Fitting a nanobody to a helical surface

The UPF0122 protein HEPPS_02230, from Candidatus Hepatoplasma crinochetorum, posed a problem of mixed chemistry. Its helices placed greasy isoleucines, leucines and phenylalanines beside hydroxyl groups and charges of both signs. A binder had to cover the former without leaving the latter short of polar partners.

Target sequence: MNIKKINKLSKLTKYFDLYKLLLTEKQQQLFELYYFKDYSLTEIASFHNVSRTSVYDILKTAERNLVDLENKLKLNEINEELIKLIDKIEDKKLRDDFFNLLKKY

Starting nanobody: QVQLVESGGGLVQPGGSLRLSCVDSRSISGASFMNWYRQAPGKERELVAALLSNGETAYADSVKGRFTISRDNAKNTVYLQMRDLKPEDTAVYYCNLQRRGEPWLNPWGQGTQVTVSS

Predicted structure:
């Protein structure tokens, strides 16, 4: 596995955890099976009694939607900036309170 | 409470070795990706090594064969063994762990400086 593929997997899985509820249920299910459960397109197609091409198309649409959502909403970018600011807080209790707030969502 | 701390950096001569450590206050056994990045002055942070939960590893071409990523779940630690260090390896090195279901809790540590000069 090469580093470029890992970068893509890391990015898409981060976006999925942020935005998955904005995808269709079918997109969520197929994304989970492919990216987190390591099933092949053929195996997923068999489970759902659909064509391999249909699974591929649904996954590519989900990937595109996740990238578009981050491009527009920037929740991952905002989170990274928030953590940088939180790390500058010297009061440990307050710093922990901010992290716990983020954990809530 | 969520703390990620890199250590093991320092000043070494070309050809030298260092082993970086990354300790997370949370269990590393739950991480999907355990990654090492580096950032040289004026450059973007780049991924140099990755370890997936299934044991697969990946390395940037510039470090392949010289760097080895590993973990010790019992010590809650991810390692980067660096050998045959070159001046172009000079950077701040960061680890970053990615967990499922916690999109807001992937903080960066302060990093550890590696300087390779004669």
């Amino acid at each position: 596995m090469n580093i470029k593929k890992i970068n893509k997997l890391s990015k898409l899985t981060k976006y999925f955890d942020l935005y998955k509820l904005l995808l269709t249920e079918k997109q969520q299910q197929l994304f989970e099976l492919y990216y987190f459960k390591d099933y092949s397109l053929t195996e997923i197609a068999s489970f759902h009694n659909v064509s391999r091409t249909s699974v591929y198309d649904i996954l590519k649409t989900a990937e595109r939607n996740l990238v578009d959502l981050e491009n527009k909403l920037k929740l991952n970018e905002i989170n990274e900036e928030l953590i940088k600011l939180i790390d500058k807080i010297e009061d440990k209790k307050l710093r922990d309170d901010f992290f716990n707030l983020l954990k809530k969502y | 409470q969520v703390q990620l701390v890199e250590s093991g950096g320092g000043l070494v001569q070309p050809g030298g070795s260092l082993r970086l450590s990354c300790v997370d206050s949370r269990s590393i056994s739950g991480a999907s990706f355990m990654n090492w990045y580096r950032q040289a002055p004026g450059k973007e942070r780049e991924l140099v090594a990755a370890l997936l939960s299934n044991g697969e590893t990946a390395y940037a071409d510039s470090v392949k064969g010289r760097f080895t990523i590993s973990r010790d779940n019992a010590k809650n630690t991810v390692y980067l063994q660096m050998r045959d260090l070159k001046p172009e390896d000079t950077a701040v090195y960061y680890c970053n762990l990615q967990r499922r279901g916690e999109p807001w809790l992937n903080p960066w540590g302060q990093g550890t400086q590696v300087t390779v000069s004669s």

All the structures and binding outcomes here came from computer prediction, and none was measured. Residues are numbered sequentially along each chain, without an antibody numbering scheme. Each candidate was made from, and compared with, the best design so far, called the parent sequence.

The first candidate changed F to H at position 33, in the binder's CDR1 loop, where phenylalanine rested on the target's I6, L9 and S10. With histidine in place, the binder was predicted to bind worse. H33 kept only S10, and the binder's Q98 lost the target's K14. The smaller, more polar ring probably covered this greasy patch poorly.

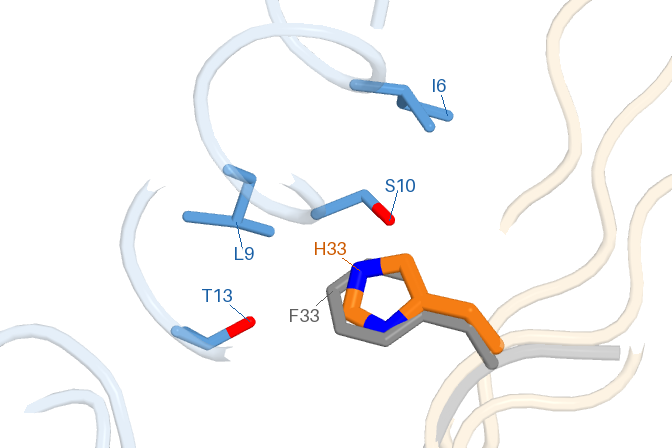
F to H at position 33, with the old side chain gray, the new one orange, and target residues I6, L9, S10 and T13 blue. The close-ups each come from a single predicted structure, whose polar contacts are dashed; the description keeps to bonds found in a majority of the models.

Next came R to T at position 99, in CDR3, where arginine grazed the target's D17. The modelled binder held the target about as firmly, and the parent sequence stayed. Threonine also just grazed D17, suggesting that neither side chain contributed much.

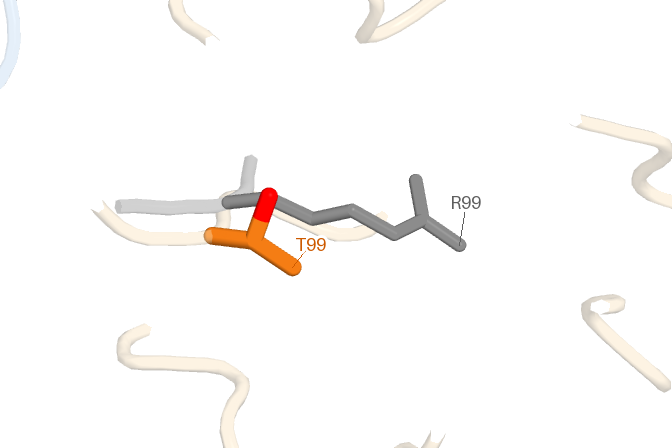
R to T at position 99, with no target residue near enough to draw.

In CDR2, A to L at position 58 replaced a methyl group lying against the target's I3. Predicted binding was far weaker. No reliable bound arrangement emerged, so there were no new contacts to inspect, but leucine may have been too bulky for the space.

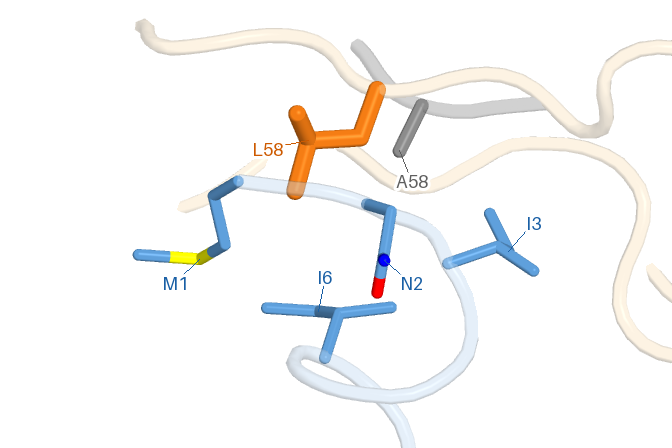
A to L at position 58, beside target residues M1, N2, I3 and I6.

One candidate combined P to F at position 103 with N to L at position 106. Proline lay on the target's D17 and L18, while asparagine brushed K14 and I83. Computed affinity was essentially neither gained nor lost, and the pair was dropped. F103 kept proline's partners and L106 brushed I83, while the binder's L105 lost the target's K103. The extra hydrophobic surface apparently found little new to cover.

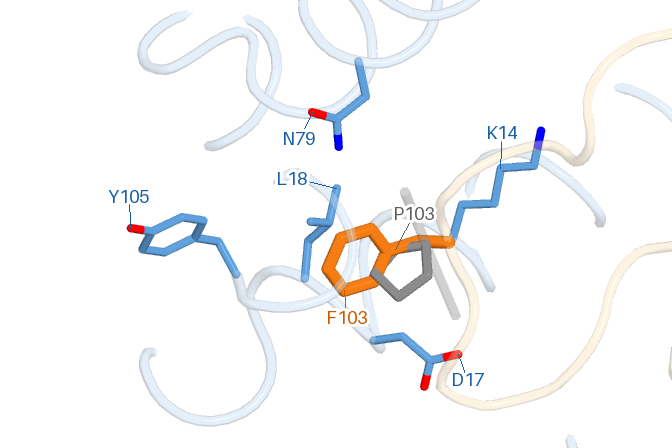
P to F at position 103, among target residues K14, D17, L18, N79 and Y105.

Another paired A to P at position 58 with P to R at position 103, replacing the residues against the target's I3 and its D17 and L18, respectively. This produced far weaker predicted binding, with no dependable placement on the target. Adding or removing proline can reshape a backbone, but the two effects could not be separated.

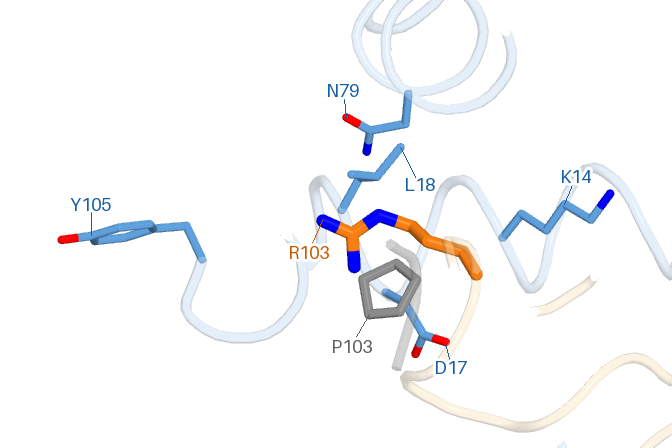
P to R at position 103, among target residues K14, D17, L18, N79 and Y105.

Y to F at position 59 removed the hydroxyl from a CDR2 residue that skimmed the target's I3. The change hardly altered expected affinity and was not kept. Phenylalanine skimmed I3 too, so the hydroxyl seemed dispensable.

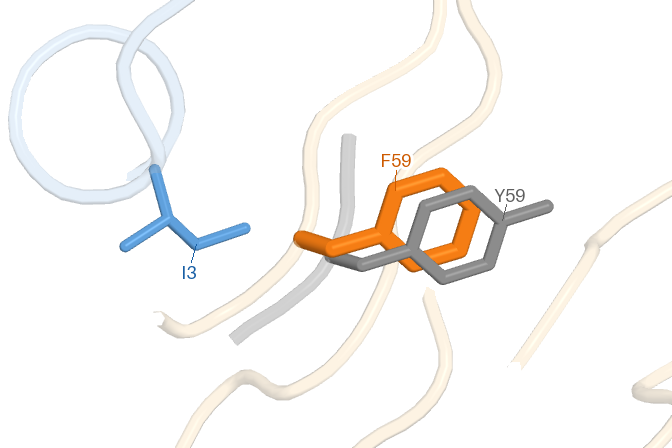
Y to F at position 59, near target residue I3.

G to T at position 101 came with P to A at position 107. The glycine backbone hydrogen-bonded to the target's D17, and proline lightly touched I83 and F99. With both in place, the binder was predicted to bind about the same, leaving the parent sequence unchanged. T101 had no lasting contact, but A107 settled on I83. The binder's W104 gained a hydrogen bond to the target's Y105 backbone, and the binder's W108 lay against and hydrogen-bonded to the target's E80. Gains and losses may have cancelled.

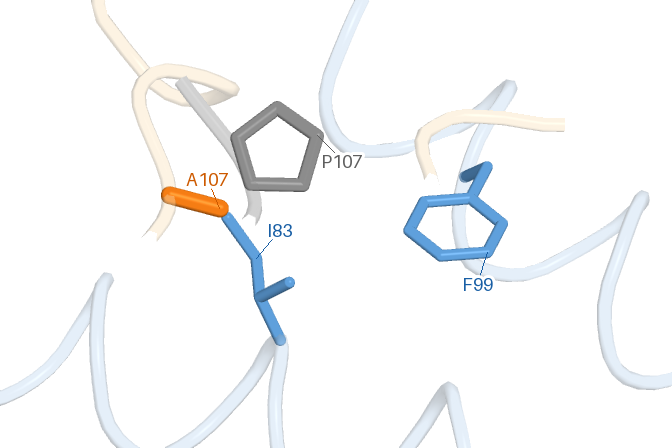
P to A at position 107, near target residues I83 and F99.

Y to L at position 59 replaced the ring that skimmed the target's I3. The modelled binder held on about as firmly, and tyrosine stayed. Leucine was likewise at the fringe of I3, consistent with a peripheral position. Elsewhere, the binder's W104 traded the target's L102 for a hydrogen bond to the Y105 backbone, and the binder's Q98 lost the target's K14.

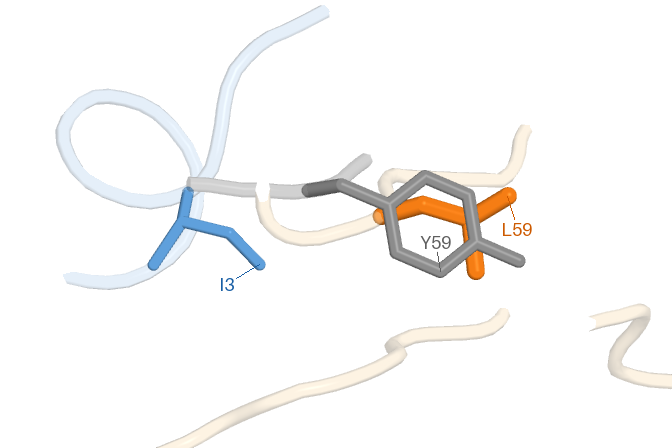
Y to L at position 59, near target residue I3.

G to Y at position 101 put a large ring where the backbone hydrogen-bonded to the target's D17. Predicted binding was about the same, and glycine was retained. Tyrosine made no persistent contact, which suggested that the backbone bond was expendable.

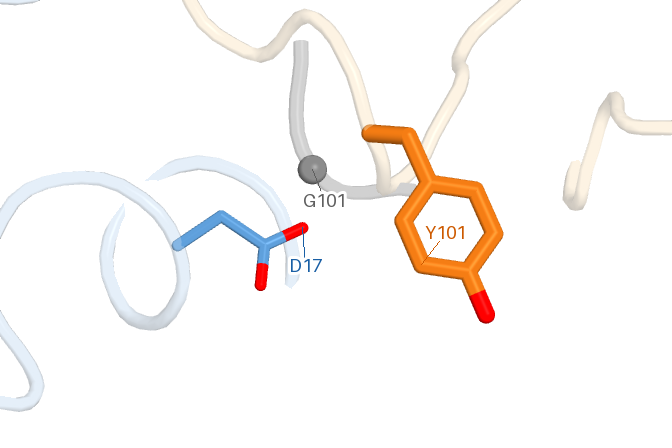
G to Y at position 101, near target residue D17.

A to T at position 58 replaced the methyl against the target's I3 with a branched, polar side chain. As a result, computed affinity was lost. Threonine hydrogen-bonded to the target's M1 backbone and leaned on I6, but these contacts apparently did not repay the cost of fitting a larger residue.

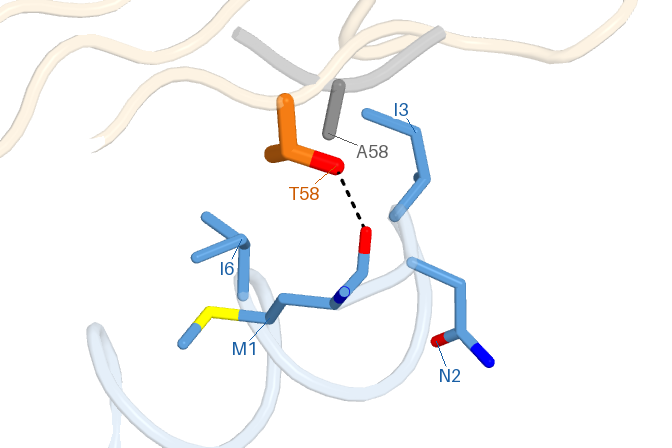
A to T at position 58, beside target residues M1, N2, I3 and I6.

A to D at position 58 and G to H at position 101 altered residues touching the target's I3 and D17, respectively. Together they produced far weaker predicted binding, and no trustworthy complex emerged. Since position 101 had tolerated other substitutions, a charge beside the greasy I3 was the likelier cause, though it was not tested alone.

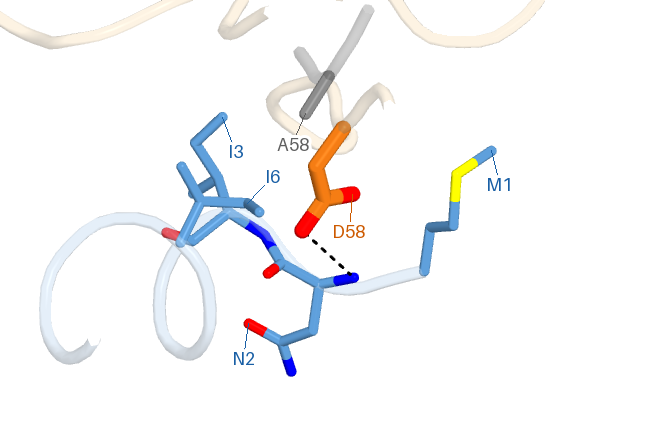
A to D at position 58, beside target residues M1, N2, I3 and I6.

In CDR1, S to L at position 32 replaced a serine with no regular partner on the target. The change increased predicted affinity, and this candidate became the parent sequence. Leucine reached the target's F36, probably burying hydrophobic surface that serine could not. Close packing against the target's D17 also passed from the binder's P103 to its R100.

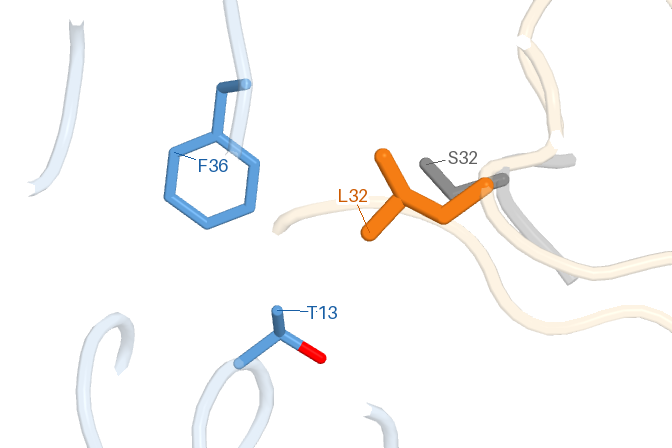
S to L at position 32, near target residues T13 and F36.

F to S at position 33 was joined by G to R at position 101. Phenylalanine had covered the target's I6, L9 and S10, and glycine had hydrogen-bonded to D17. With these changes, the binder was predicted to bind far worse. S33 merely brushed I6 and L9, R101 only grazed D17, and the binder's Q98 lost hydrogen bonds to the target's T13 and S10 backbone, despite new packing around T13. Losing the ring was probably the main cost, although arginine may have contributed.

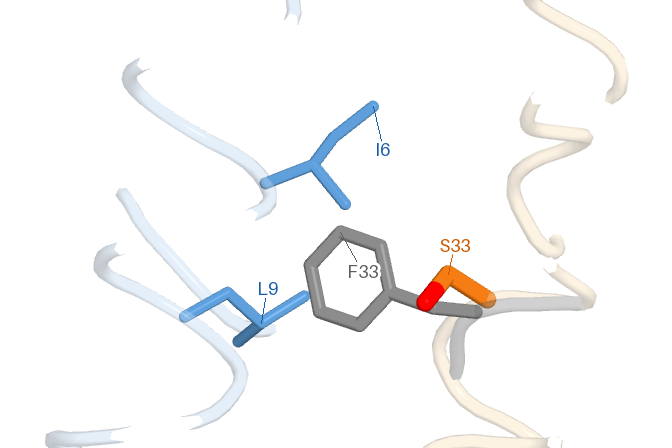
F to S at position 33, near target residues I6 and L9, with the old binder laid onto the new pose.

A to G at position 58 came with W to G at position 104. In the current parent sequence, alanine rested on the target's N2 and I6, and tryptophan on I83 and L102. The modelled binder held the target more firmly, and both changes were carried forward. G58 lightly touched the target's M1, I3 and I6, while the G104 backbone hydrogen-bonded to N76. The binder's V2 and E56 reached the target's F99 and M1, respectively, though its R26 neared the target's similarly charged K103. Removing bulk may have let the binder seat better, but neither change could be credited alone.

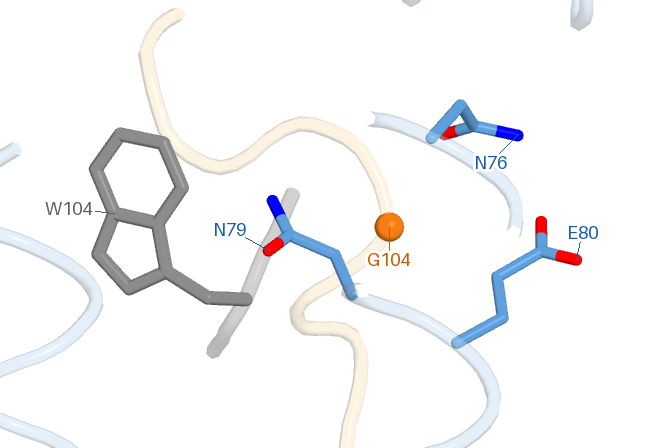
W to G at position 104, near target residues N76, N79 and E80, with the old binder laid onto the new pose.

N to D at position 54 accompanied R to Y at position 100. Asparagine grazed the target's D38, while arginine formed salt bridges with D17 and E32, lay against F36 and sat near the positive K20. Predicted binding was far weaker, with no credible bound arrangement. Lost salt bridges were a likely cause, and a new negative charge near D38 may have added repulsion.

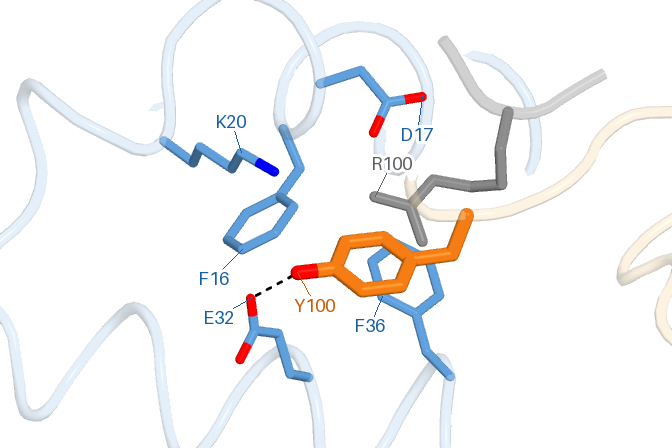
R to Y at position 100, among target residues F16, D17, K20, E32 and F36.

G to L at position 58 added a side chain where glycine skimmed the target's M1, I3 and I6. As a result, much computed affinity was lost. Leucine pressed on those residues and N2, and the binder's L105 reached the target's F99, but the backbone hydrogen bond between the binder's T57 and the target's M1 disappeared. The bulk plausibly wedged the backbones apart, so more contact did not mean a better fit.

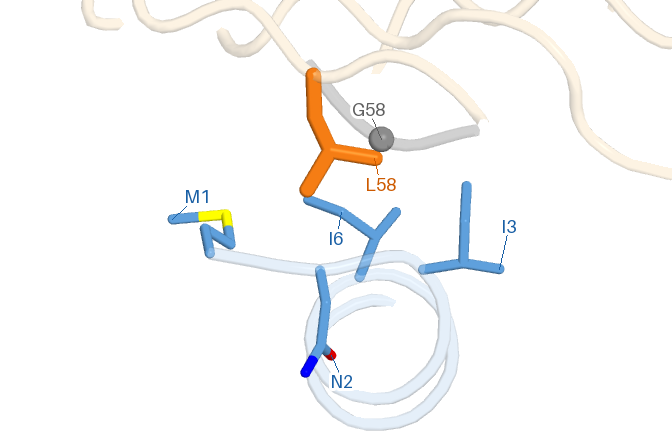
G to L at position 58, beside target residues M1, N2, I3 and I6.

F to Y at position 33 added a hydroxyl to the ring covering the target's I6, L9 and S10. The change decreased predicted affinity. Tyrosine kept the same partners, so the contacts did not explain the loss, though partly burying a polar group might.

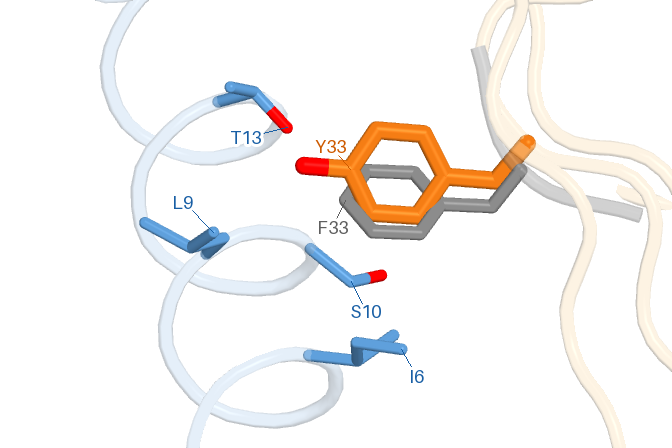
F to Y at position 33, beside target residues I6, L9, S10 and T13.

The best design carried S to L at position 32, A to G at position 58 and W to G at position 104. It had a confidently modelled interface and was predicted to bind far better than the starting nanobody.

Final sequence: QVQLVESGGGLVQPGGSLRLSCVDSRSISGALFMNWYRQAPGKERELVAALLSNGETGYADSVKGRFTISRDNAKNTVYLQMRDLKPEDTAVYYCNLQRRGEPGLNPWGQGTQVTVSS

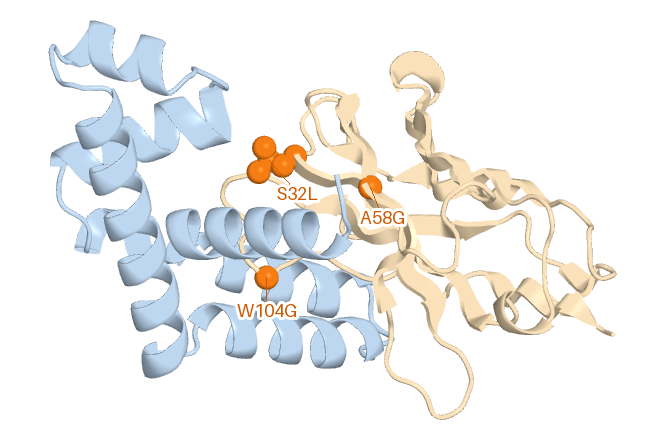
The final complex, with the target pale blue, the binder pale orange, and side chains that differ from the start as orange spheres.

For this target, the predictions favored hydrophobic side chains in CDR1: leucine at position 32 against the target's F36, and phenylalanine at 33 over I6, L9 and S10. They favored a tiny residue at 58, with glycine there and at 104 helping as a pair. In CDR3, the best model kept the binder's polar Q98 on the target's S10 and T13, its positive R100 between D17 and E32, and its nonpolar P103 and L105 against the helices, though their individual contributions were not established. Positions 59, 99 and 101 appeared tolerant but offered no gain. The predictions disfavored polarity at 33, anything larger than alanine at 58 and, less certainly, giving up the positive charge at 100.